User: What surface of acyl carrier protein does this nanobody cover?

Target: MSNDFSAQLQARFQGAQPRNDSPEPSDVYGKLTQLISKVTGITEGLERDARFEDLGVASLDFIELTVRAEDEFKVRLEEETMAEISTIGELVNYVEEHQ

Starting nanobody: QVQLVESGGGVVQPGRSLRLSCAASGFNFWLFSMGWYRQAPGKQRELVAYINADGSETRYADSVKGRFTISRDNSKNTMYLQMNSLKPEDTAVYYCARGGFRDFSPEYWGQGTQVTVSS

Here is the predicted structure of the unmutated complex.
Amino acid sequence: MSNDFSAQLQARFQGAQPRNDSPEPSDVYGKLTQLISKVTGITEGLERDARFEDLGVASLDFIELTVRAEDEFKVRLEEETMAEISTIGELVNYVEEHQ
Amino acid sequence: QVQLVESGGGVVQPGRSLRLSCAASGFNFWLFSMGWYRQAPGKQRELVAYINADGSETRYADSVKGRFTISRDNSKNTMYLQMNSLKPEDTAVYYCARGGFRDFSPEYWGQGTQVTVSS
């Protein structure tokens, strides 16, 4: 609601803007990739099938990512869960299923 | 399921070397700190060496410093213990252990591999 004007401006420039021009993501995937970028500094290659290890995510950053994701999405990301999640898409699916 | 499988144990003379391996599967190995523990007959299991998830930090029991080196290869999901200048007091079953995601409390253990150092 508070960002309606900004969203309208972004839509007006869609034809001339870079592909990644959404001002604020609304889905879990978009929110998680934004969070990954904030924590790790990685801005490219964040596809659903991308593996965190292959992206070069440091283990400490991954742990910080899980803590922030728990807070943002109000989910529990326990050790046994994260021990088996390898890709961005797998994390997205888990969050979507447990919100 | 988490699996930790140790190998490389054996019977050796004092002063010789052994290299232990721990093959890990069933979890994202790169996320976890790891350790080697040992248990001699009649004694409690003790930490021998620790390595954090990316291998940048290692720690050793005083009794093995300068002789043992822990390492890991995250591309092979394997941890190693190079044991040089072995002594009879190093005789024990050596266990691979996975540390916790957010702390160092190991909850998963391998079956162990016997190291015997005797003349």
């Amino acid at each position: 609601m508070s960002n309606d004007f900004s969203a309208q401006l972004q839509a007006r420039f869609q034809g001339a803007q870079p592909r990644n021009d959404s001002p604020e993501p609304s889905d879990v995937y978009g929110k998680l990739t934004q969070l990954i970028s904030k924590v790790t500094g990685i801005t490219e290659g964040l596809e659903r099938d991308a593996r965190f290890e292959d992206l070069g995510v440091a283990s400490l950053d991954f742990i910080e990512l899980t803590v922030r994701a728990e807070d943002e999405f109000k989910v529990r990301l326990e050790e046994e869960t994260m021990a088996e999640i390898s890709t961005i898409g797998e994390l997205v699916n888990y969050v979507e299923e447990h919100q | 399921q988490v699996q930790l499988v140790e190998s490389g144990g054996g019977v050796v003379q004092p002063g010789r070397s052994l290299r232990l391996s721990c093959a890990a599967s069933g979890f994202n190995f790169w996320l976890f700190s790891m350790g080697w523990y040992r248990q001699a007959p009649g004694k409690q299991r003790e930490l021998v060496a620790y390595i954090n998830a990316d291998g940048s930090e290692t720690r050793y029991a005083d009794s093995v410093k300068g002789r043992f080196t822990i390492s890991r290869d995250n591309s092979k999901n394997t941890m190693y213990l190079q044991m040089n200048s072995l002594k009879p007091e190093d005789t024990a079953v050596y266990y691979c252990a996975r540390g916790g995601f957010r702390d160092f409390s190991p909850e998963y253990w391998g079956q162990g591999t016997q190291v015997t150092v005797s003349s």

Model: It covers a mostly helical surface where hydrophobic side chains lie beside glutamates. The structures are predicted, and every effect on binding comes from a computed interface score rather than a measurement.

Numbering runs sequentially along each chain, not by an antibody scheme. The binder's CDR1 loop reaches from target Phe52 and Phe62 to Ala83 and Ser86, while its CDR3 meets target residues including Ile63, Glu79 and Glu80. Each variant is compared with the baseline, the best design so far.

User: What does the swap Trp30→Ser do in the binder's CDR1?

Model: It makes the design far inferior by the score. Tryptophan lies against target Phe52, Glu53, Ser59 and Phe62, and with serine no reliable binding pose is predicted. A small hydroxyl group probably cannot replace a broad ring on this partly aromatic patch.

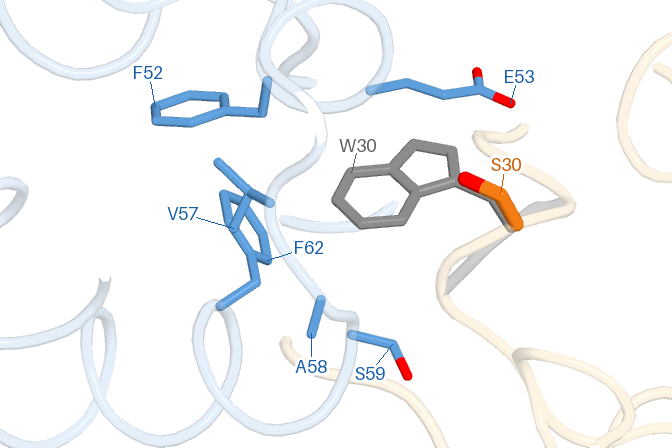
Trp30→Ser laid onto the baseline pose near target Phe52, Glu53, Ser59 and Phe62, with the old side chain gray, the new one orange and target residues blue. Each close-up shows one of several predicted models, with close polar atoms joined by dashes; the description keeps to bonds found in a majority of the models.

User: And Leu31→Asn, next door?

Model: This variant is inferior by the score. Leucine rests on target Ser59 and Phe62, whereas the asparagine variant cannot be placed with confidence. The two side chains are similar in size, so the likely problem is a polar amide against a hydrophobic ring.

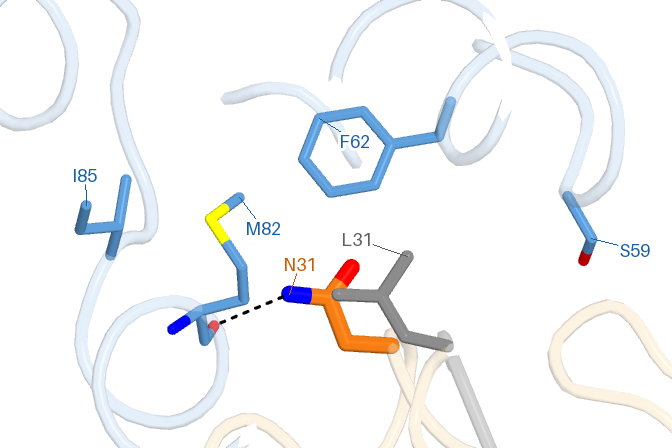
Leu31→Asn beside target Ser59, Phe62, Met82 and Ile85.

User: How does Phe101→Ser fare in CDR3?

Model: It is superior by the score and becomes the baseline. Phenylalanine touches target Phe62, Ile63, Thr66, Glu79 and Met82. Serine gives up that packing and keeps only the backbone hydrogen bond to Glu79, so the contacts do not explain the gain.

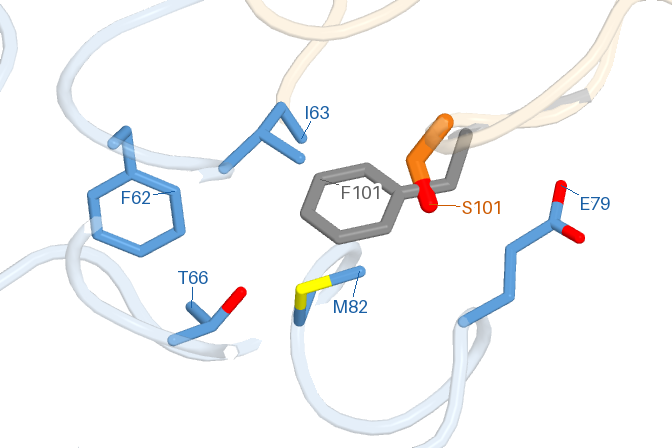
Phe101→Ser among target Phe62, Ile63, Thr66, Glu79 and Met82.

User: What about Glu107→Arg, further along that loop?

Model: By the score, arginine is superior, and it is carried forward with Ser101. The binder's glutamate sits near target Glu79 and Glu80, putting negative charges together. Arginine instead forms a salt bridge with Glu79, plausibly turning repulsion into attraction.

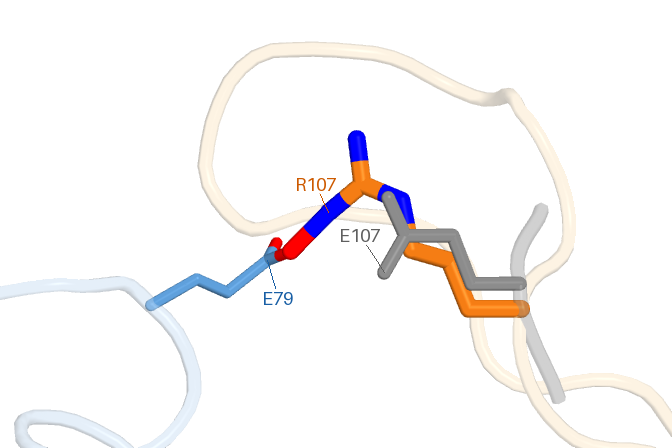
Glu107→Arg next to target Glu79.

User: With Arg107 present, what does Ser101→Phe do?

Model: The score is about level, so Ser101 stays. Serine only grazes target Ile63, Glu79 and Met82 in this baseline. Phenylalanine packs against those plus Phe62 and Thr66 and makes the backbone hydrogen bond to Glu79, while binder Arg107 gains packing on Glu79. The extra contact brings no clear predicted benefit.

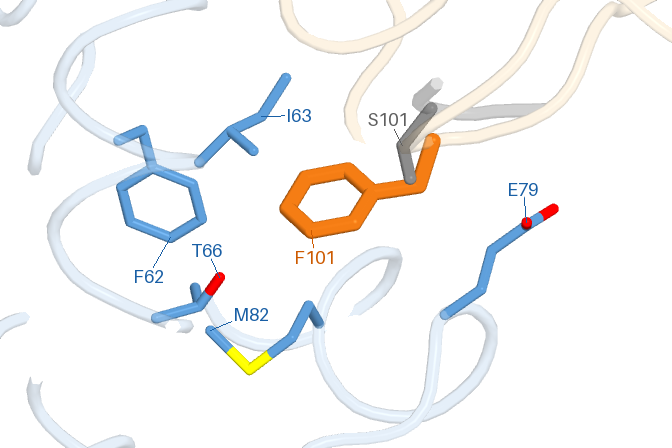
Ser101→Phe with target Phe62, Ile63, Thr66, Glu79 and Met82.

User: What happens with Tyr108→His, at the end of CDR3?

Model: The two are comparable by the score, and tyrosine remains. It both hydrogen-bonds to target Glu80 and leans against it. Histidine keeps just the hydrogen bond, suggesting that the packing adds little.

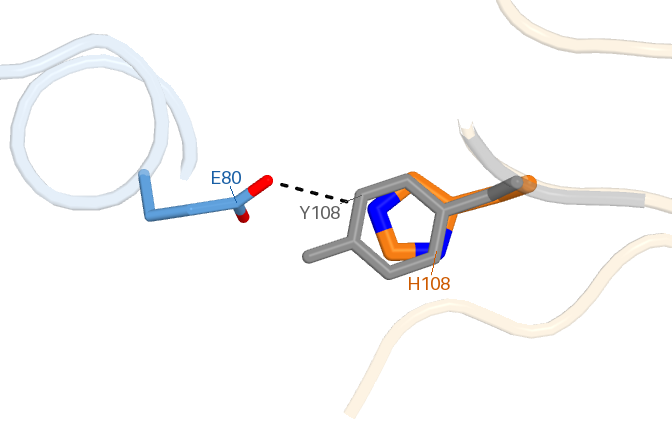
Tyr108→His beside target Glu80.

User: And Tyr108→Glu?

Model: Again the score hardly moves, and the baseline stands. Glutamate loses both the bond and the packing with target Glu80 and finds no lasting partner. It may avoid a charge penalty by staying clear of the target.

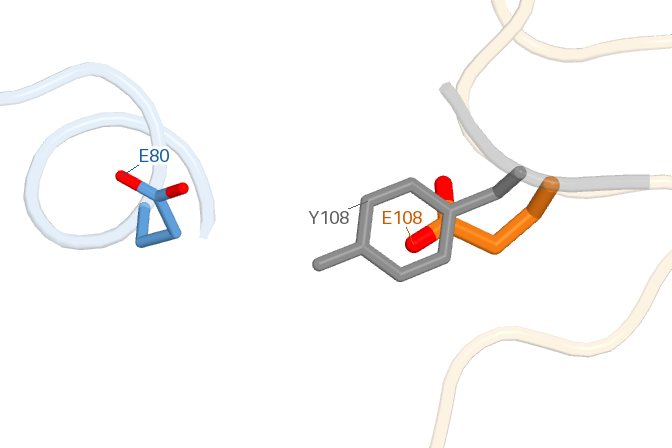
Tyr108→Glu shown with target Glu80.

User: Back in CDR1, how does Asn28→Ile compare?

Model: It is far inferior by the score. Asparagine hydrogen-bonds to the target backbone at Met82, Ala83 and Ile85, and also to Ser86. It packs against Ala83 too, with a bond between their backbones. Isoleucine's side chain cannot make hydrogen bonds, which probably explains why no dependable pose emerges.

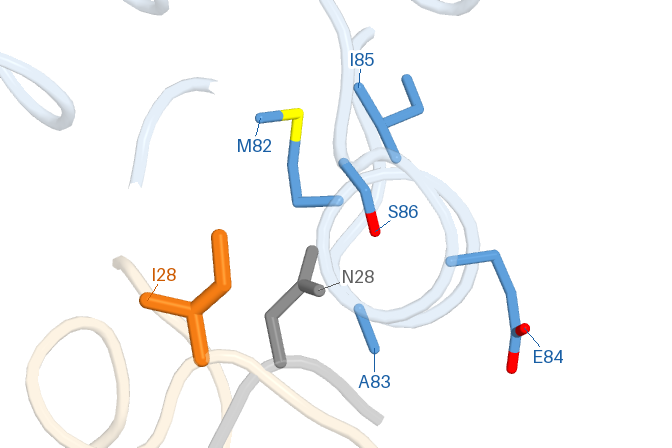
Asn28→Ile along target Met82 through Ser86.

User: What about its neighbour, Phe27→Ser?

Model: The score rates this variant far inferior. Phenylalanine only brushes target Ala83, yet with serine the binder's placement becomes uncertain. Direct contact does not account for that, but the ring may support the shape of CDR1 from within.

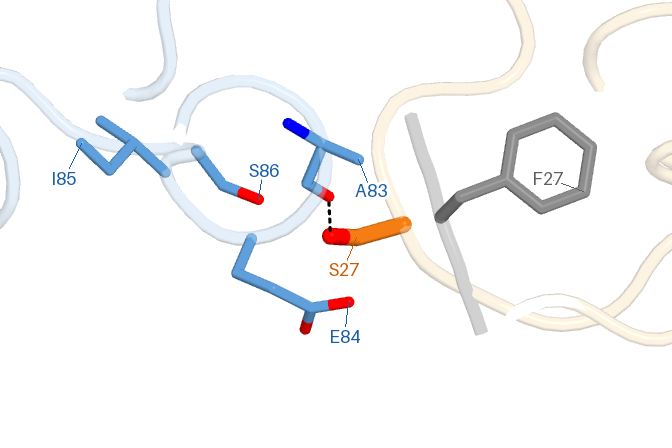
Phe27→Ser near target Ala83 through Ser86.

User: What does Asn28→Phe give?

Model: A far inferior design by the score. Asparagine's hydrogen bonds to target Met82, Ala83, Ile85 and Ser86 give way to a complex that cannot be modelled confidently. Like isoleucine, phenylalanine lacks the amide this site seems to need, and its bulk may add crowding.

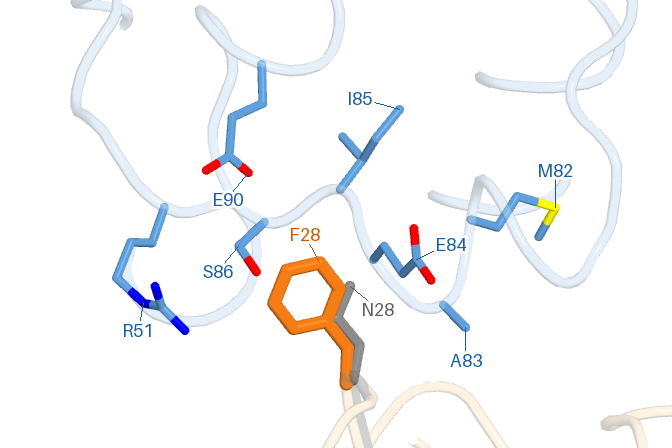
Asn28→Phe laid onto the baseline pose, with target Arg51, Met82 through Ser86, and Glu90.

User: How about Arg102→Leu in CDR3?

Model: Leucine is superior by the score and joins the baseline. In the starting design, arginine forms a salt bridge with target Glu70 and hydrogen bonds to Thr66 and the Leu77 backbone, but just before this swap it only packs against Ile63. Leucine keeps that contact, and binder Ser101 gains a hydrogen bond to target Glu79. A nonpolar side chain may suit Ile63 better than a charge with no partner on the target.

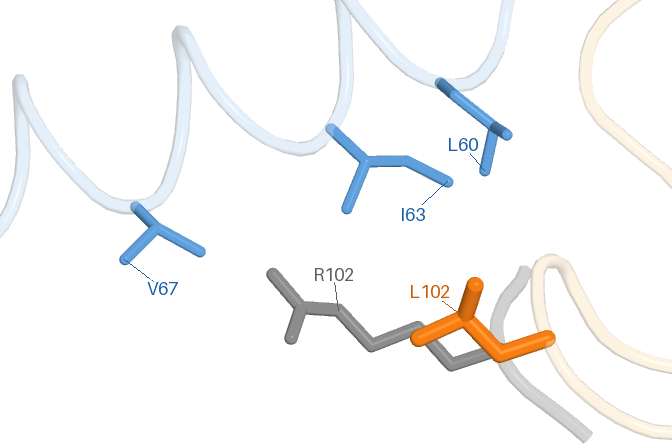
Arg102→Leu near target Leu60, Ile63 and Val67.

User: And Phe27→Leu in CDR1?

Model: That swap is inferior by the score. Both side chains make only glancing contact with target Ala83, and binder Ser101 even gains packing on target Ile63, so the contacts leave the loss unexplained. If the ring supports the loop, leucine may be a partial substitute, which would fit the larger loss with serine.

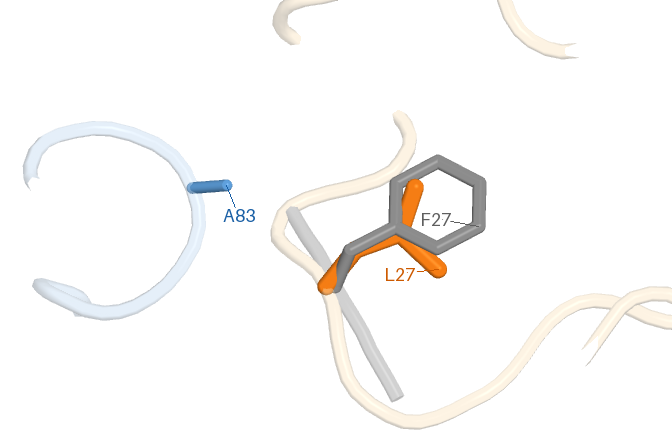
Phe27→Leu beside target Ala83.

User: What comes of Phe32→Lys, also in CDR1?

Model: By the score it is far inferior. The ring lies against target Glu79 and Ala83, and the lysine variant has no trustworthy pose. Despite the nearby negative charge, this position appears to depend on packing that lysine cannot supply.

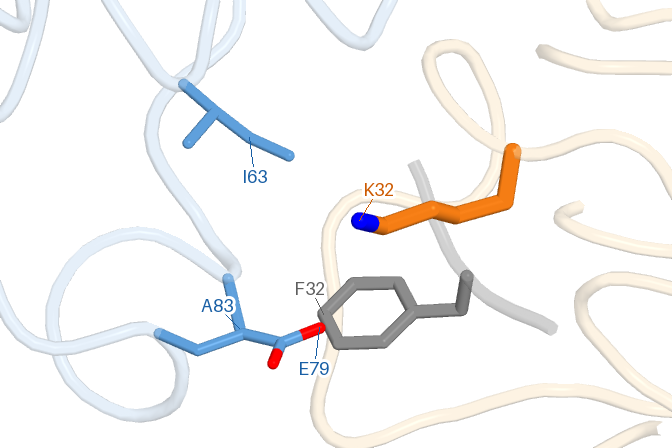
Phe32→Lys with target Ile63, Glu79 and Ala83.

User: How does Ser101→Trp do in CDR3?

Model: It roughly ties with the baseline, which keeps serine. Tryptophan retains the backbone bond to target Glu79 and trades serine's other hydrogen bond for packing on Phe62, Ile63, Thr66, Glu79 and Met82. Binder Arg98 also gains a salt bridge with target Glu79. As with phenylalanine, filling this space offers no clear predicted advantage.

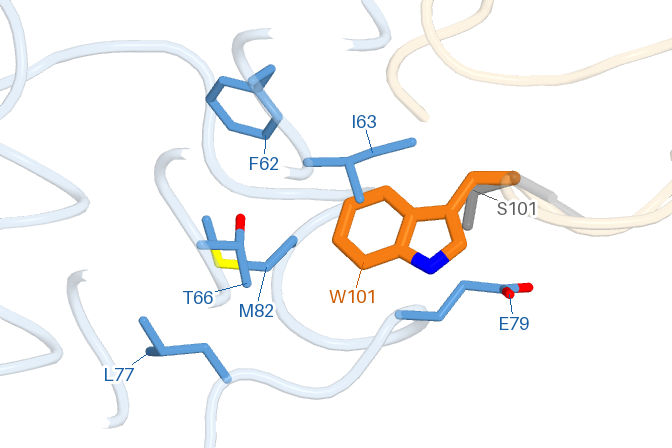
Ser101→Trp among target Phe62, Ile63, Thr66, Leu77, Glu79 and Met82.

User: What is the effect of Arg107→Ala?

Model: Alanine is inferior by the score. The salt bridge to target Glu79 disappears, and no stable contact replaces it. This suggests that arginine contributes something of its own beyond removing the original negative charge.

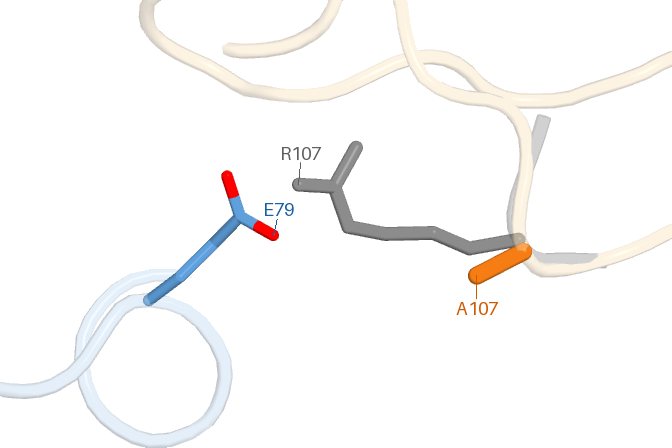
Arg107→Ala next to target Glu79.

User: And Thr58→Ile, over in CDR2?

Model: The score is essentially unchanged, so threonine stays. Neither residue holds a contact with the target, which probably explains the indifference. Binder Ser101 picks up packing on target Ile63 without evident benefit.

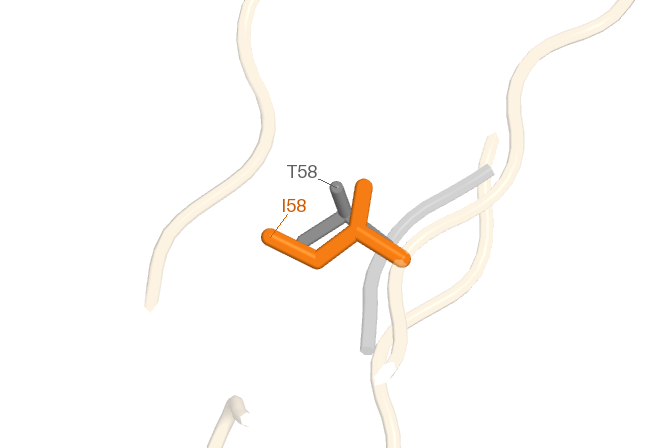
Thr58→Ile, with no target residue close enough to draw.

User: Where does Tyr108→Lys in CDR3 land?

Model: About even with the baseline, and it is not kept. Tyrosine's hydrogen bond and packing with target Glu80 shrink to a faint touch, with no salt bridge despite the opposite charges. Together with histidine and glutamate, this points to a tolerant position.

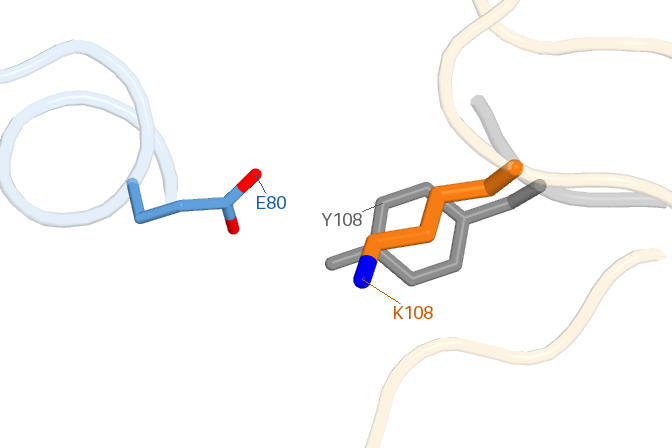
Tyr108→Lys near target Glu80.

User: What about Phe32→Leu in CDR1?

Model: This variant comes out far inferior by the score. Phenylalanine sits on target Glu79 and Ala83, while leucine leaves the docking uncertain. Since lysine also fares badly, the ring's size or flat shape probably matters, and hydrophobicity alone seems insufficient.

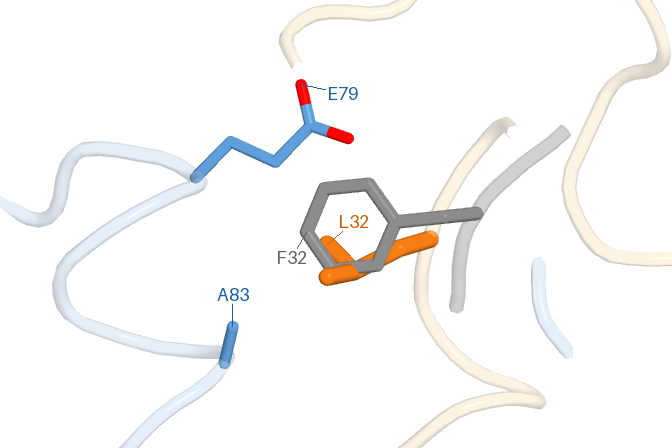
Phe32→Leu beside target Glu79 and Ala83.

User: Which design is best overall?

Model: The one carrying Phe101→Ser + Arg102→Leu + Glu107→Arg. It is far superior to the start by the score, and its interface is predicted with confidence.

Its sequence is: QVQLVESGGGVVQPGRSLRLSCAASGFNFWLFSMGWYRQAPGKQRELVAYINADGSETRYADSVKGRFTISRDNSKNTMYLQMNSLKPEDTAVYYCARGGSLDFSPRYWGQGTQVTVSS

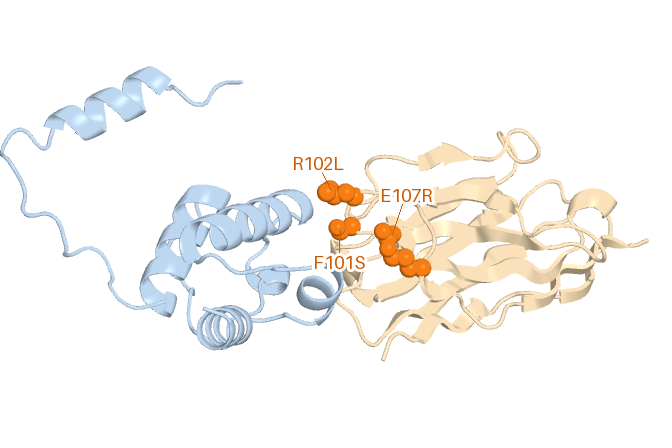
The whole final complex, with the target pale blue, the binder pale orange and the side chains that differ from the start as orange spheres.

User: So what does this target want from a binder?

Model: The predictions favor a closely fitted CDR1. That means an amide at binder Asn28 for the target backbone around Ala83, a broad ring at Trp30 and a nonpolar Leu31 for the patch around target Phe62, and an aromatic Phe32 against target Glu79 and Ala83. Binder Phe27 is also preferred, perhaps as internal support.

In CDR3, they favor a positive Arg107 facing target Glu79 and a nonpolar Leu102 on target Ile63. Binder Arg98 pairs with target Glu80, though no variant tests it. Serine is enough at binder position 101, and position 108 accepts varied polar or charged side chains.

The changes to avoid, by these predictions, are removing the CDR1 rings, making binder position 28 hydrophobic or position 31 polar, and placing a negative charge at position 107 beside the target's glutamates.